Minibinder design against a bacterial ACT domain-containing protein

Target, a bacterial ACT domain-containing protein: MAYQVVVFAENRPGRLEKITGVLAEAGINIRAITIASSDRFGVVKLLVDRPTDAVARLKEAGLSASLQEVLALPMEDRPGGLHKVLQVFADKGINLRDAYGFVEESGRRAILVVEVDDLEGAERSLADDRLYSL

Starting binder: HFMTIDEFIDLLDQVLSGELTIDELKQILRDVLDAIEEEDIEESKEEADMRFLVKHFLRNSNLDLDFIESSRKIIAEAQ

Backbone model:
Amino acid sequence: MAYQVVVFAENRPGRLEKITGVLAEAGINIRAITIASSDRFGVVKLLVDRPTDAVARLKEAGLSASLQEVLALPMEDRPGGLHKVLQVFADKGINLRDAYGFVEESGRRAILVVEVDDLEGAERSLADDRLYSL
Amino acid sequence: HFMTIDEFIDLLDQVLSGELTIDELKQILRDVLDAIEEEDIEESKEEADMRFLVKHFLRNSNLDLDFIESSRKIIAEAQ
């Protein structure tokens, strides 16, 4: 389980520069970023090294920020790596509401960040699977 | 009948004034989302914005007055 930072904002130019500027001044590293938008609104989702501090700093800057629990899952950074993870989700009947991935070590490791309907249920199902049990 | 964005803002103002609790807000939003998802037809931009807002609020596990106030300001500025 991991936390992502979620920033709600109007869908307008300059918003991302403001958000990332706040984090840069705070010395907070952004590991991954993704955006979901409607016509007028947007949600910026960030995986950062210090999520609680990031939310506090963004709120101090007048931004609408919150924490959200997500699954951060290791996968191989090679052909078929993501497919193996998604086969587990399909076998367990786990629906993904949203997902993004980033490379941690090129050619070897990546991380898939996922939002699911029932986080605790998904964690229990995945804990029983050979791929994610240690 | 979908809730309009102005009606959504009024709902948030009721929470901020204390006329409505956060739990009552969540239930209203669940009902709105259920009504939206029962439709099988093409969605307007306004309906897509409403679905986006409702999902954003319901997915926040730490929905509190600070979140509601900051979100209300952003939504109103977009009108």

All structures and outcomes here came from computational prediction, and none was measured in an experiment.

1. The first candidate introduced Phe52Trp + Ala78Arg into the starting binder. Phe52, on helix 3, lay across target residues Ala36 to Ser38 and Phe41 to Val43, while Ala78, on helix 4, touched the target's Glu10 and Phe41. Predicted affinity decreased sharply. Trp52 traded Ala36 for target Phe8, Arg78 found no steady partner, and the binder's Asp49 and Gln79 lost a salt bridge and a hydrogen bond, respectively, to target Arg40. Either larger side chain may have crowded a close fit.

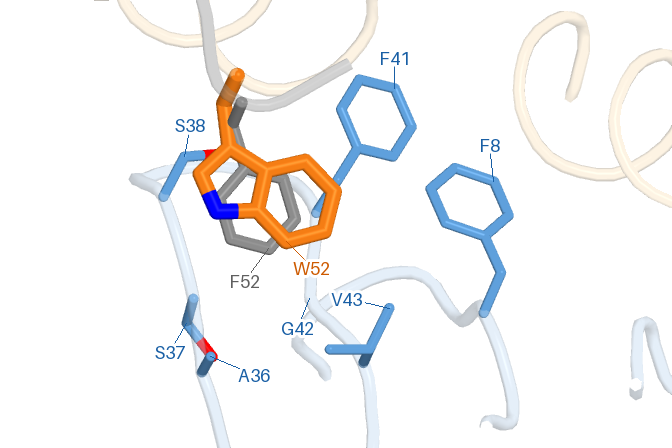
Phe52Trp is shown with the old side chain in gray, the new one in orange, and target residues including Phe8, Phe41 and Val43 in blue. Throughout, dashed lines are the polar contacts of just the one model drawn; the text counts only contacts that most of the models share.

2. Asp49Leu + Glu77Gln removed two acids from the starting binder. Asp49, on helix 3, hydrogen-bonded to target Ser38 and the backbone of Asp39 and Arg40, and formed a salt bridge with Arg40. Glu77, on helix 4, only grazed target Glu10. The result was a predicted loss. Leu49 merely rested on target Phe41, and Gln77 made no lasting contact. The likely cost was the polar network, which a hydrocarbon side chain cannot supply.

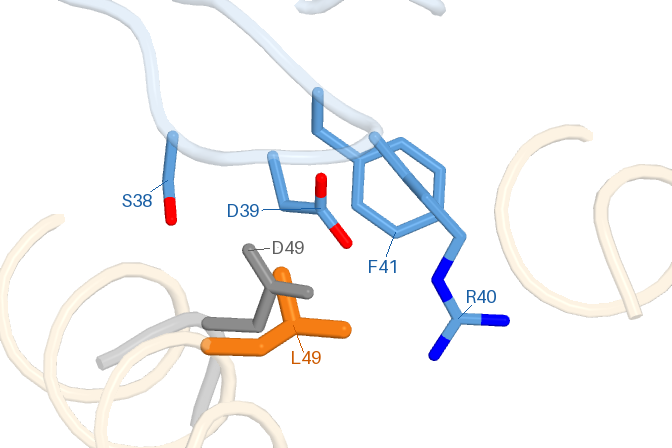
Asp49Leu is shown with target Ser38, Asp39, Arg40 and Phe41.

3. Phe52Tyr + Leu53Lys changed neighbours on helix 3 that together covered the target's Phe8, Phe41 and Val43. The pair was predicted to destabilize the complex severely. The model could not place the binder with confidence, so no new contacts could be read. Adding a hydroxyl and a charge to a hydrophobic patch was a plausible cause.

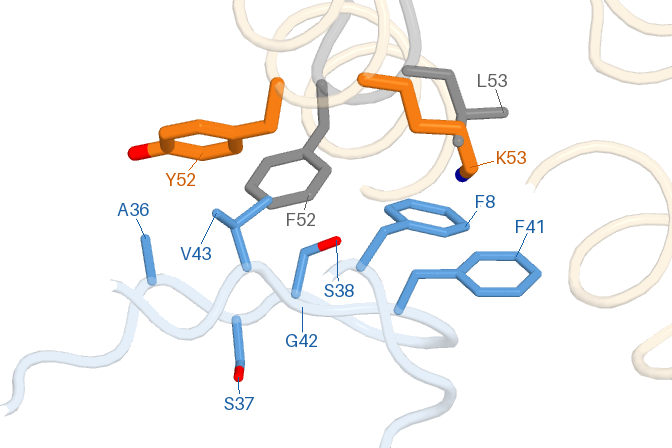
Phe52Tyr + Leu53Lys is shown with target residues including Phe8, Phe41 and Val43.

4. In His56Tyr + Phe67Arg, the outgoing histidine on helix 3 lay against target Phe8 and Val43, and the phenylalanine brushed target Ser64 and Ser66 from helix 4. The modelled interaction got stronger, and this candidate replaced the starting binder as the running best. Tyr56 kept the same partners, while Arg67 settled against Ser66. A larger, less polar ring may have suited the hydrophobic strand surface, though either mutation could have supplied the gain.

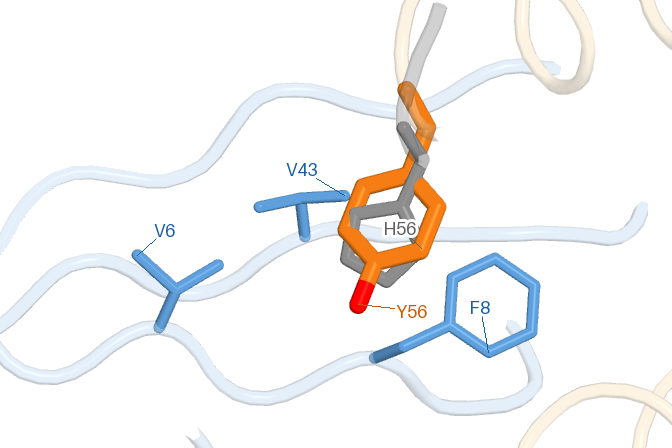
His56Tyr is shown with target Val6, Phe8 and Val43.

5. Ala48Ser + Phe52Tyr added two hydroxyls to helix 3, where Ala48 skimmed target Ser38 and Phe52 covered the stretches on either side of the target's Asp39 and Arg40. A large predicted loss followed. Ser48 remained marginal, whereas Tyr52 kept its packing and hydrogen-bonded to the backbone of target Ala36 and Val43. The contacts did not explain the loss, but together with the tryptophan result it suggested a site with little room for anything beyond phenylalanine.

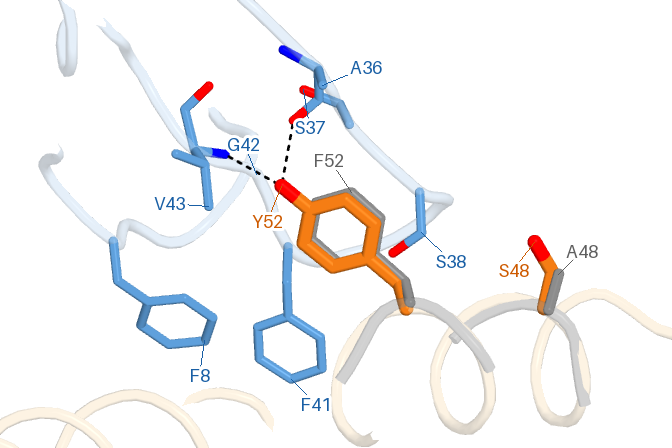
Phe52Tyr + Ala48Ser is shown with target residues including Ala36, Ser38 and Val43.

6. Asp66Glu + Glu77Asp altered the length of two acids on helix 4. Asp66 had no regular target partner, and Glu77 was just within reach of target Glu10. Predicted affinity was essentially unchanged, so the running best stayed. Glu66 formed a salt bridge with target Lys59, and Asp77 was out of contact. An ion pair at the rim may be worth little because water competes for both charges.

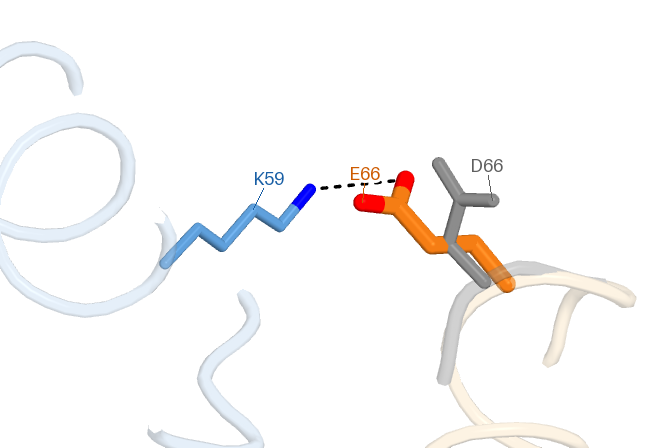
Asp66Glu is shown with target Lys59.

7. Ala48Lys + Asp49Glu lengthened the helix 3 residue that skimmed target Ser38 and the acid that held the loop from Ser38 to Arg40. The modelled interaction was about as strong as before, and neither mutation was kept. Lys48 had no steady contact, but Glu49 preserved the hydrogen bonds to Ser38 and the Arg40 backbone, along with the salt bridge. The carboxylate apparently mattered more than its exact reach.

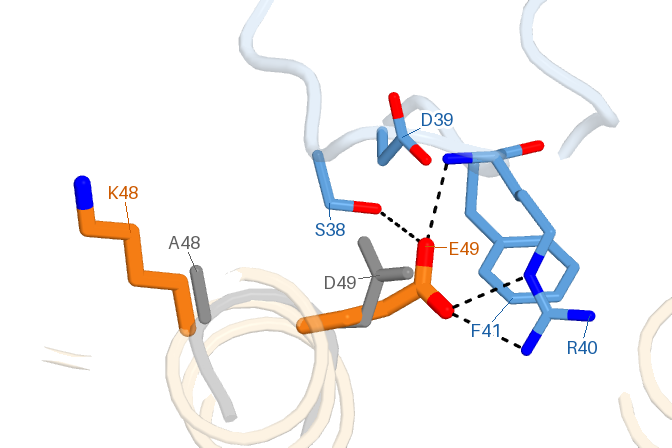
Asp49Glu + Ala48Lys is shown with target Ser38, Asp39, Arg40 and Phe41.

8. Lys45Trp + Ser61Ile replaced a helix 3 lysine lying against target Asp39 and a loop serine that grazed target Gln68. These mutations were expected to reduce affinity. Trp45 still touched Asp39, Ile61 made no steady contact, and the binder's Arg59 lost a backbone hydrogen bond to Gln68. Bulky hydrophobic groups may have been a poor match for these polar edges.

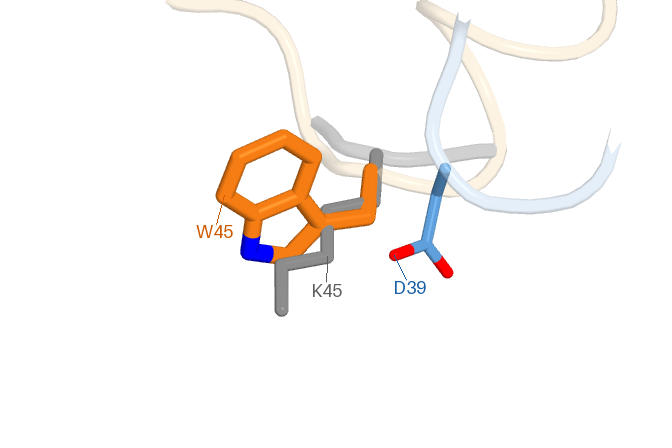
Lys45Trp is shown with target Asp39.

9. Arg67Asp + Ile74Val acted on helix 4, where Arg67 leaned on target Ser66 and Ile74 sat on the target strand at Phe8, Ala9 and Glu10. Predicted affinity increased, and both mutations joined Tyr56 in the running best. Val74 kept all three partners, Asp67 lightly touched target Lys59 and Ser64 to Ser66, and the binder's Ile5 gained contact with target Phe41. The shorter valine may have seated the helix better, or an acid may have suited the neighbourhood of Lys59.

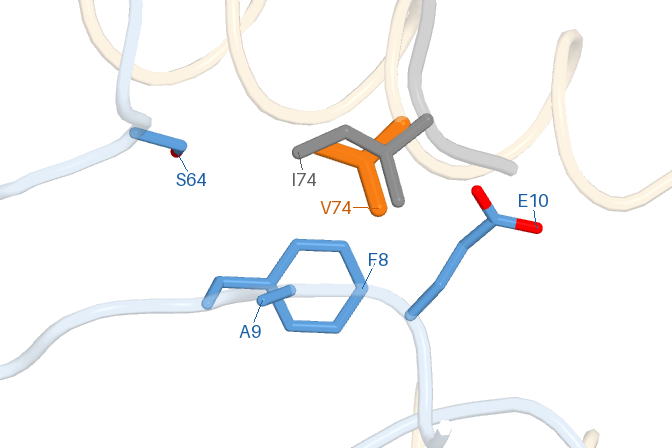
Ile74Val is shown with target Phe8, Ala9, Glu10 and Ser64.

10. Lys45Pro + Ser61Lys changed the binder residues that met target Asp39 and, faintly, Gln68. There was no clear predicted gain or loss, and the running best stood. Pro45 still lay against Asp39, while Lys61 brushed target Asp117 and Leu119. Hydrogen bonds from the binder's Arg59 and Asn62 to target Gln68 and Leu67 disappeared. Neither those bonds nor a positive charge at position 45 seemed essential.

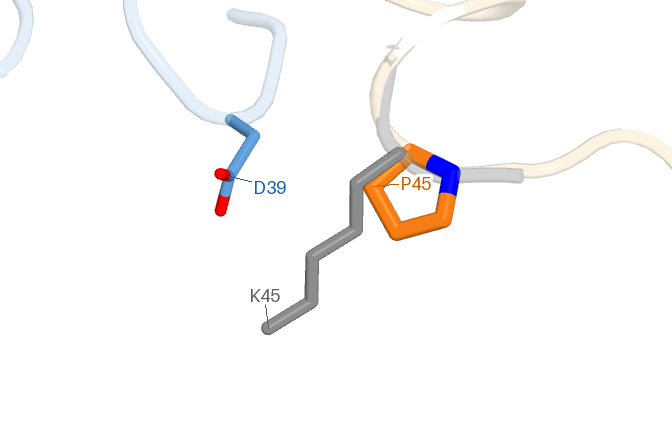
Lys45Pro is shown with target Asp39.

11. Arg59Pro + Ser71Tyr came next. Arg59, on helix 3, lay against target Arg97 and bonded through its backbone to Gln68. Ser71, on helix 4, touched target Phe8 and hydrogen-bonded to Ser64. The modelled interaction got much weaker. Pro59 kept only the Arg97 contact, and Tyr71 packed on Phe8 and Ser64 while bonding to target Ser66 instead. Proline may have distorted the helix, or the ring may have been too large for the serine's place.

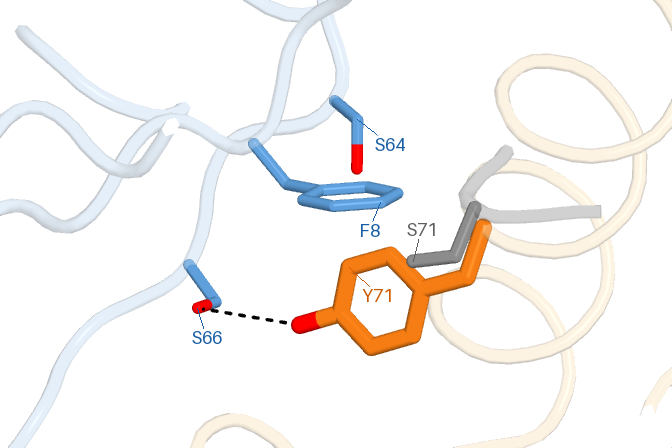
Ser71Tyr is shown with target Phe8, Ser64 and Ser66.

12. Lys45Glu + Glu46Val changed adjacent helix 3 residues, one against target Asp39 and the other at the fringe of target Arg40. Predicted affinity decreased. Glu45 put a negative charge beside Asp39, and Val46 had no steady partner. Since uncharged proline had been tolerated at position 45, repulsion was a likelier cause than the missing lysine, although removing the acid near Arg40 may have contributed.

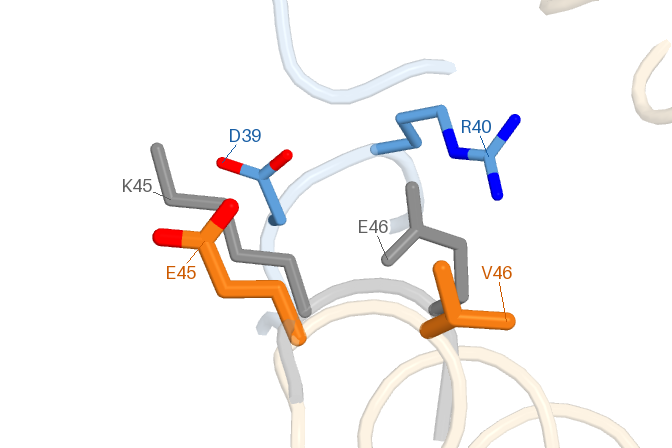
Lys45Glu + Glu46Val is shown with target Asp39 and Arg40.

13. Ile5Ala + Asp49Val replaced the helix 1 contact with target Phe41 and the helix 3 acid bonded to the Ser38 to Arg40 loop. The pair was expected to reduce affinity greatly. Ala5 no longer reached the target, Val49 only rested against Asp39 and Phe41, and the binder's Gln79 lost its hydrogen bond to Arg40. As with leucine, a nonpolar residue at position 49 gave up the loop's polar bonds, and uncovering Phe41 may have added to the cost.

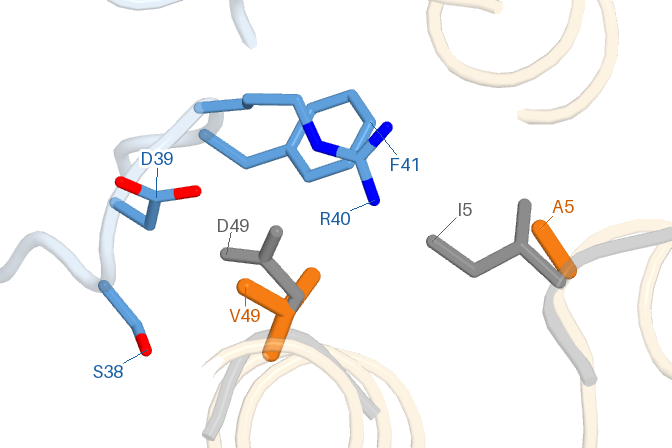
Asp49Val + Ile5Ala is shown with target Ser38, Asp39, Arg40 and Phe41.

14. Tyr56Phe + Asp67Glu took the hydroxyl off the ring on target Phe8 and Val43, and extended the helix 4 acid that hovered near target Lys59 and Ser66. Predicted affinity held roughly level, and the mutations were not carried forward. Phe56 kept both partners, and Glu67 hydrogen-bonded to Ser66. This suggested that the ring at position 56 mattered more than its hydroxyl.

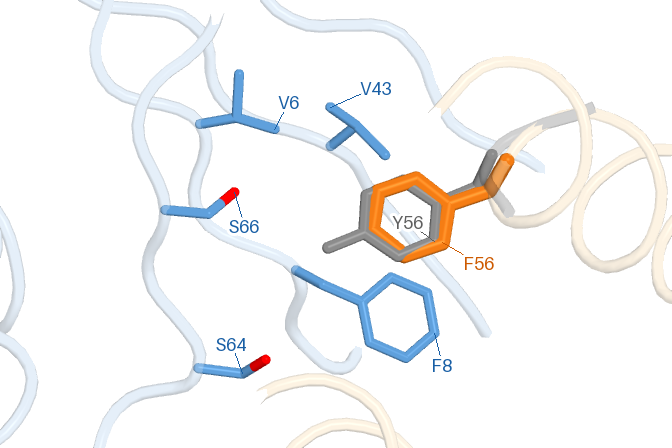
Tyr56Phe is shown with target residues including Phe8 and Val43.

15. Tyr56Val + Ala78Trp shrank the helix 3 residue on target Phe8 and Val43 and enlarged the helix 4 residue on target Glu10 and Phe41. The candidate was predicted to destabilize the complex strongly. Val56 kept its partners, and Trp78 spread over Phe8 to Glu10 and Phe41. However, the binder's Phe52 and Leu53 came off Phe41, and Asp49 lost its salt bridge with target Arg40. Tryptophan may have displaced helix 3, though the missing ring at position 56 could also have counted.

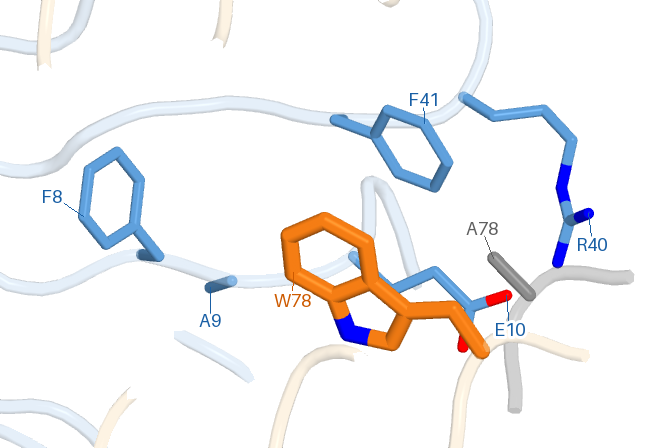
Ala78Trp is shown with target Phe8, Ala9, Glu10, Arg40 and Phe41.

16. Leu53Ile + Val74Ile changed the helix 3 leucine on target Phe8 and Phe41 and the helix 4 valine on target Phe8 to Glu10. The outcome was a predicted loss. Ile53 kept the leucine's partners, while Ile74 also reached Phe41 and the binder's Ile5 lost contact with it. The direction agreed with candidate 9, hinting that position 74 favored the smaller residue.

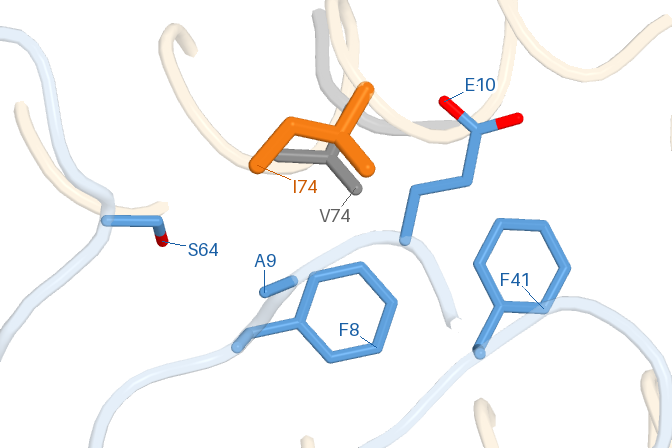
Val74Ile is shown with target residues including Phe8, Glu10 and Phe41.

17. Leu53Ile + Ser71Asp paired the same mutation over target Phe8 and Phe41 with one at the helix 4 serine that touched Phe8 and bonded to target Ser64. The predicted stability of the complex barely moved, leaving the running best in place. Ile53 packed as before, and Asp71 kept the serine's contacts and added a backbone hydrogen bond to Ser64. Isoleucine thus appeared tolerable at position 53, pointing to Ile74 as the likelier cause of the previous loss.

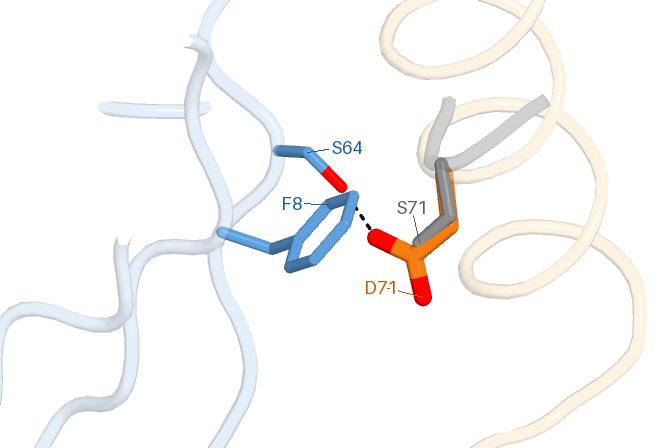
Ser71Asp is shown with target Phe8 and Ser64.

The best design overall was candidate 9, which differed from the start by His56Tyr + Phe67Asp + Ile74Val. Its interface was modelled with confidence, and its predicted affinity was far higher than that of the starting binder.

Final binder: HFMTIDEFIDLLDQVLSGELTIDELKQILRDVLDAIEEEDIEESKEEADMRFLVKYFLRNSNLDLDDIESSRKVIAEAQ

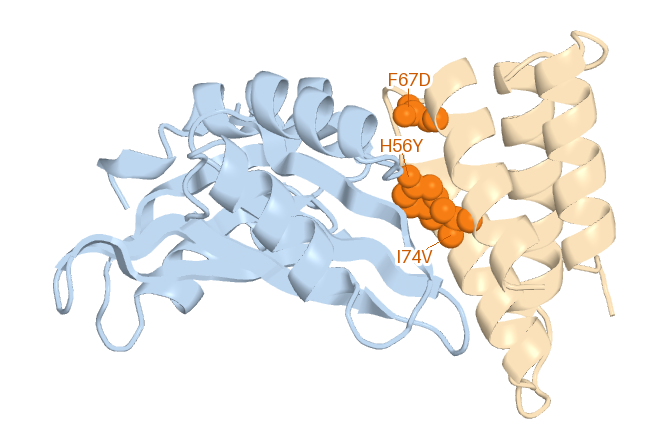
The final complex is shown with the target in pale blue, the binder in pale orange and the side chains that differ from the start as orange spheres.

Because mutations came in pairs, the preferences at single positions remained inferences. The predictions favored close hydrophobic cover of the target's Phe8, Phe41 and Val43. On the binder, that meant phenylalanine at 52, leucine or isoleucine at 53, tyrosine or phenylalanine at 56, valine at 74 and alanine at 78, supported by Ile5 and Ile75. Around this patch they favored aspartate or glutamate at 49 to hold the target's Ser38 to Arg40 loop, a small polar residue at 71 to bond with target Ser64, and an acid at 67 near target Lys59 and Ser66.

The predictions went against candidates with larger side chains at binder positions 52, 74 or 78, a ring at 71, lysine at 53, a nonpolar residue at 49, proline at 59, or an acid or tryptophan at 45 beside target Asp39. Extra contacts at the rim brought no reliable benefit. What they favored most consistently was keeping the snug packing around target Phe41 together with the bonds to Arg40.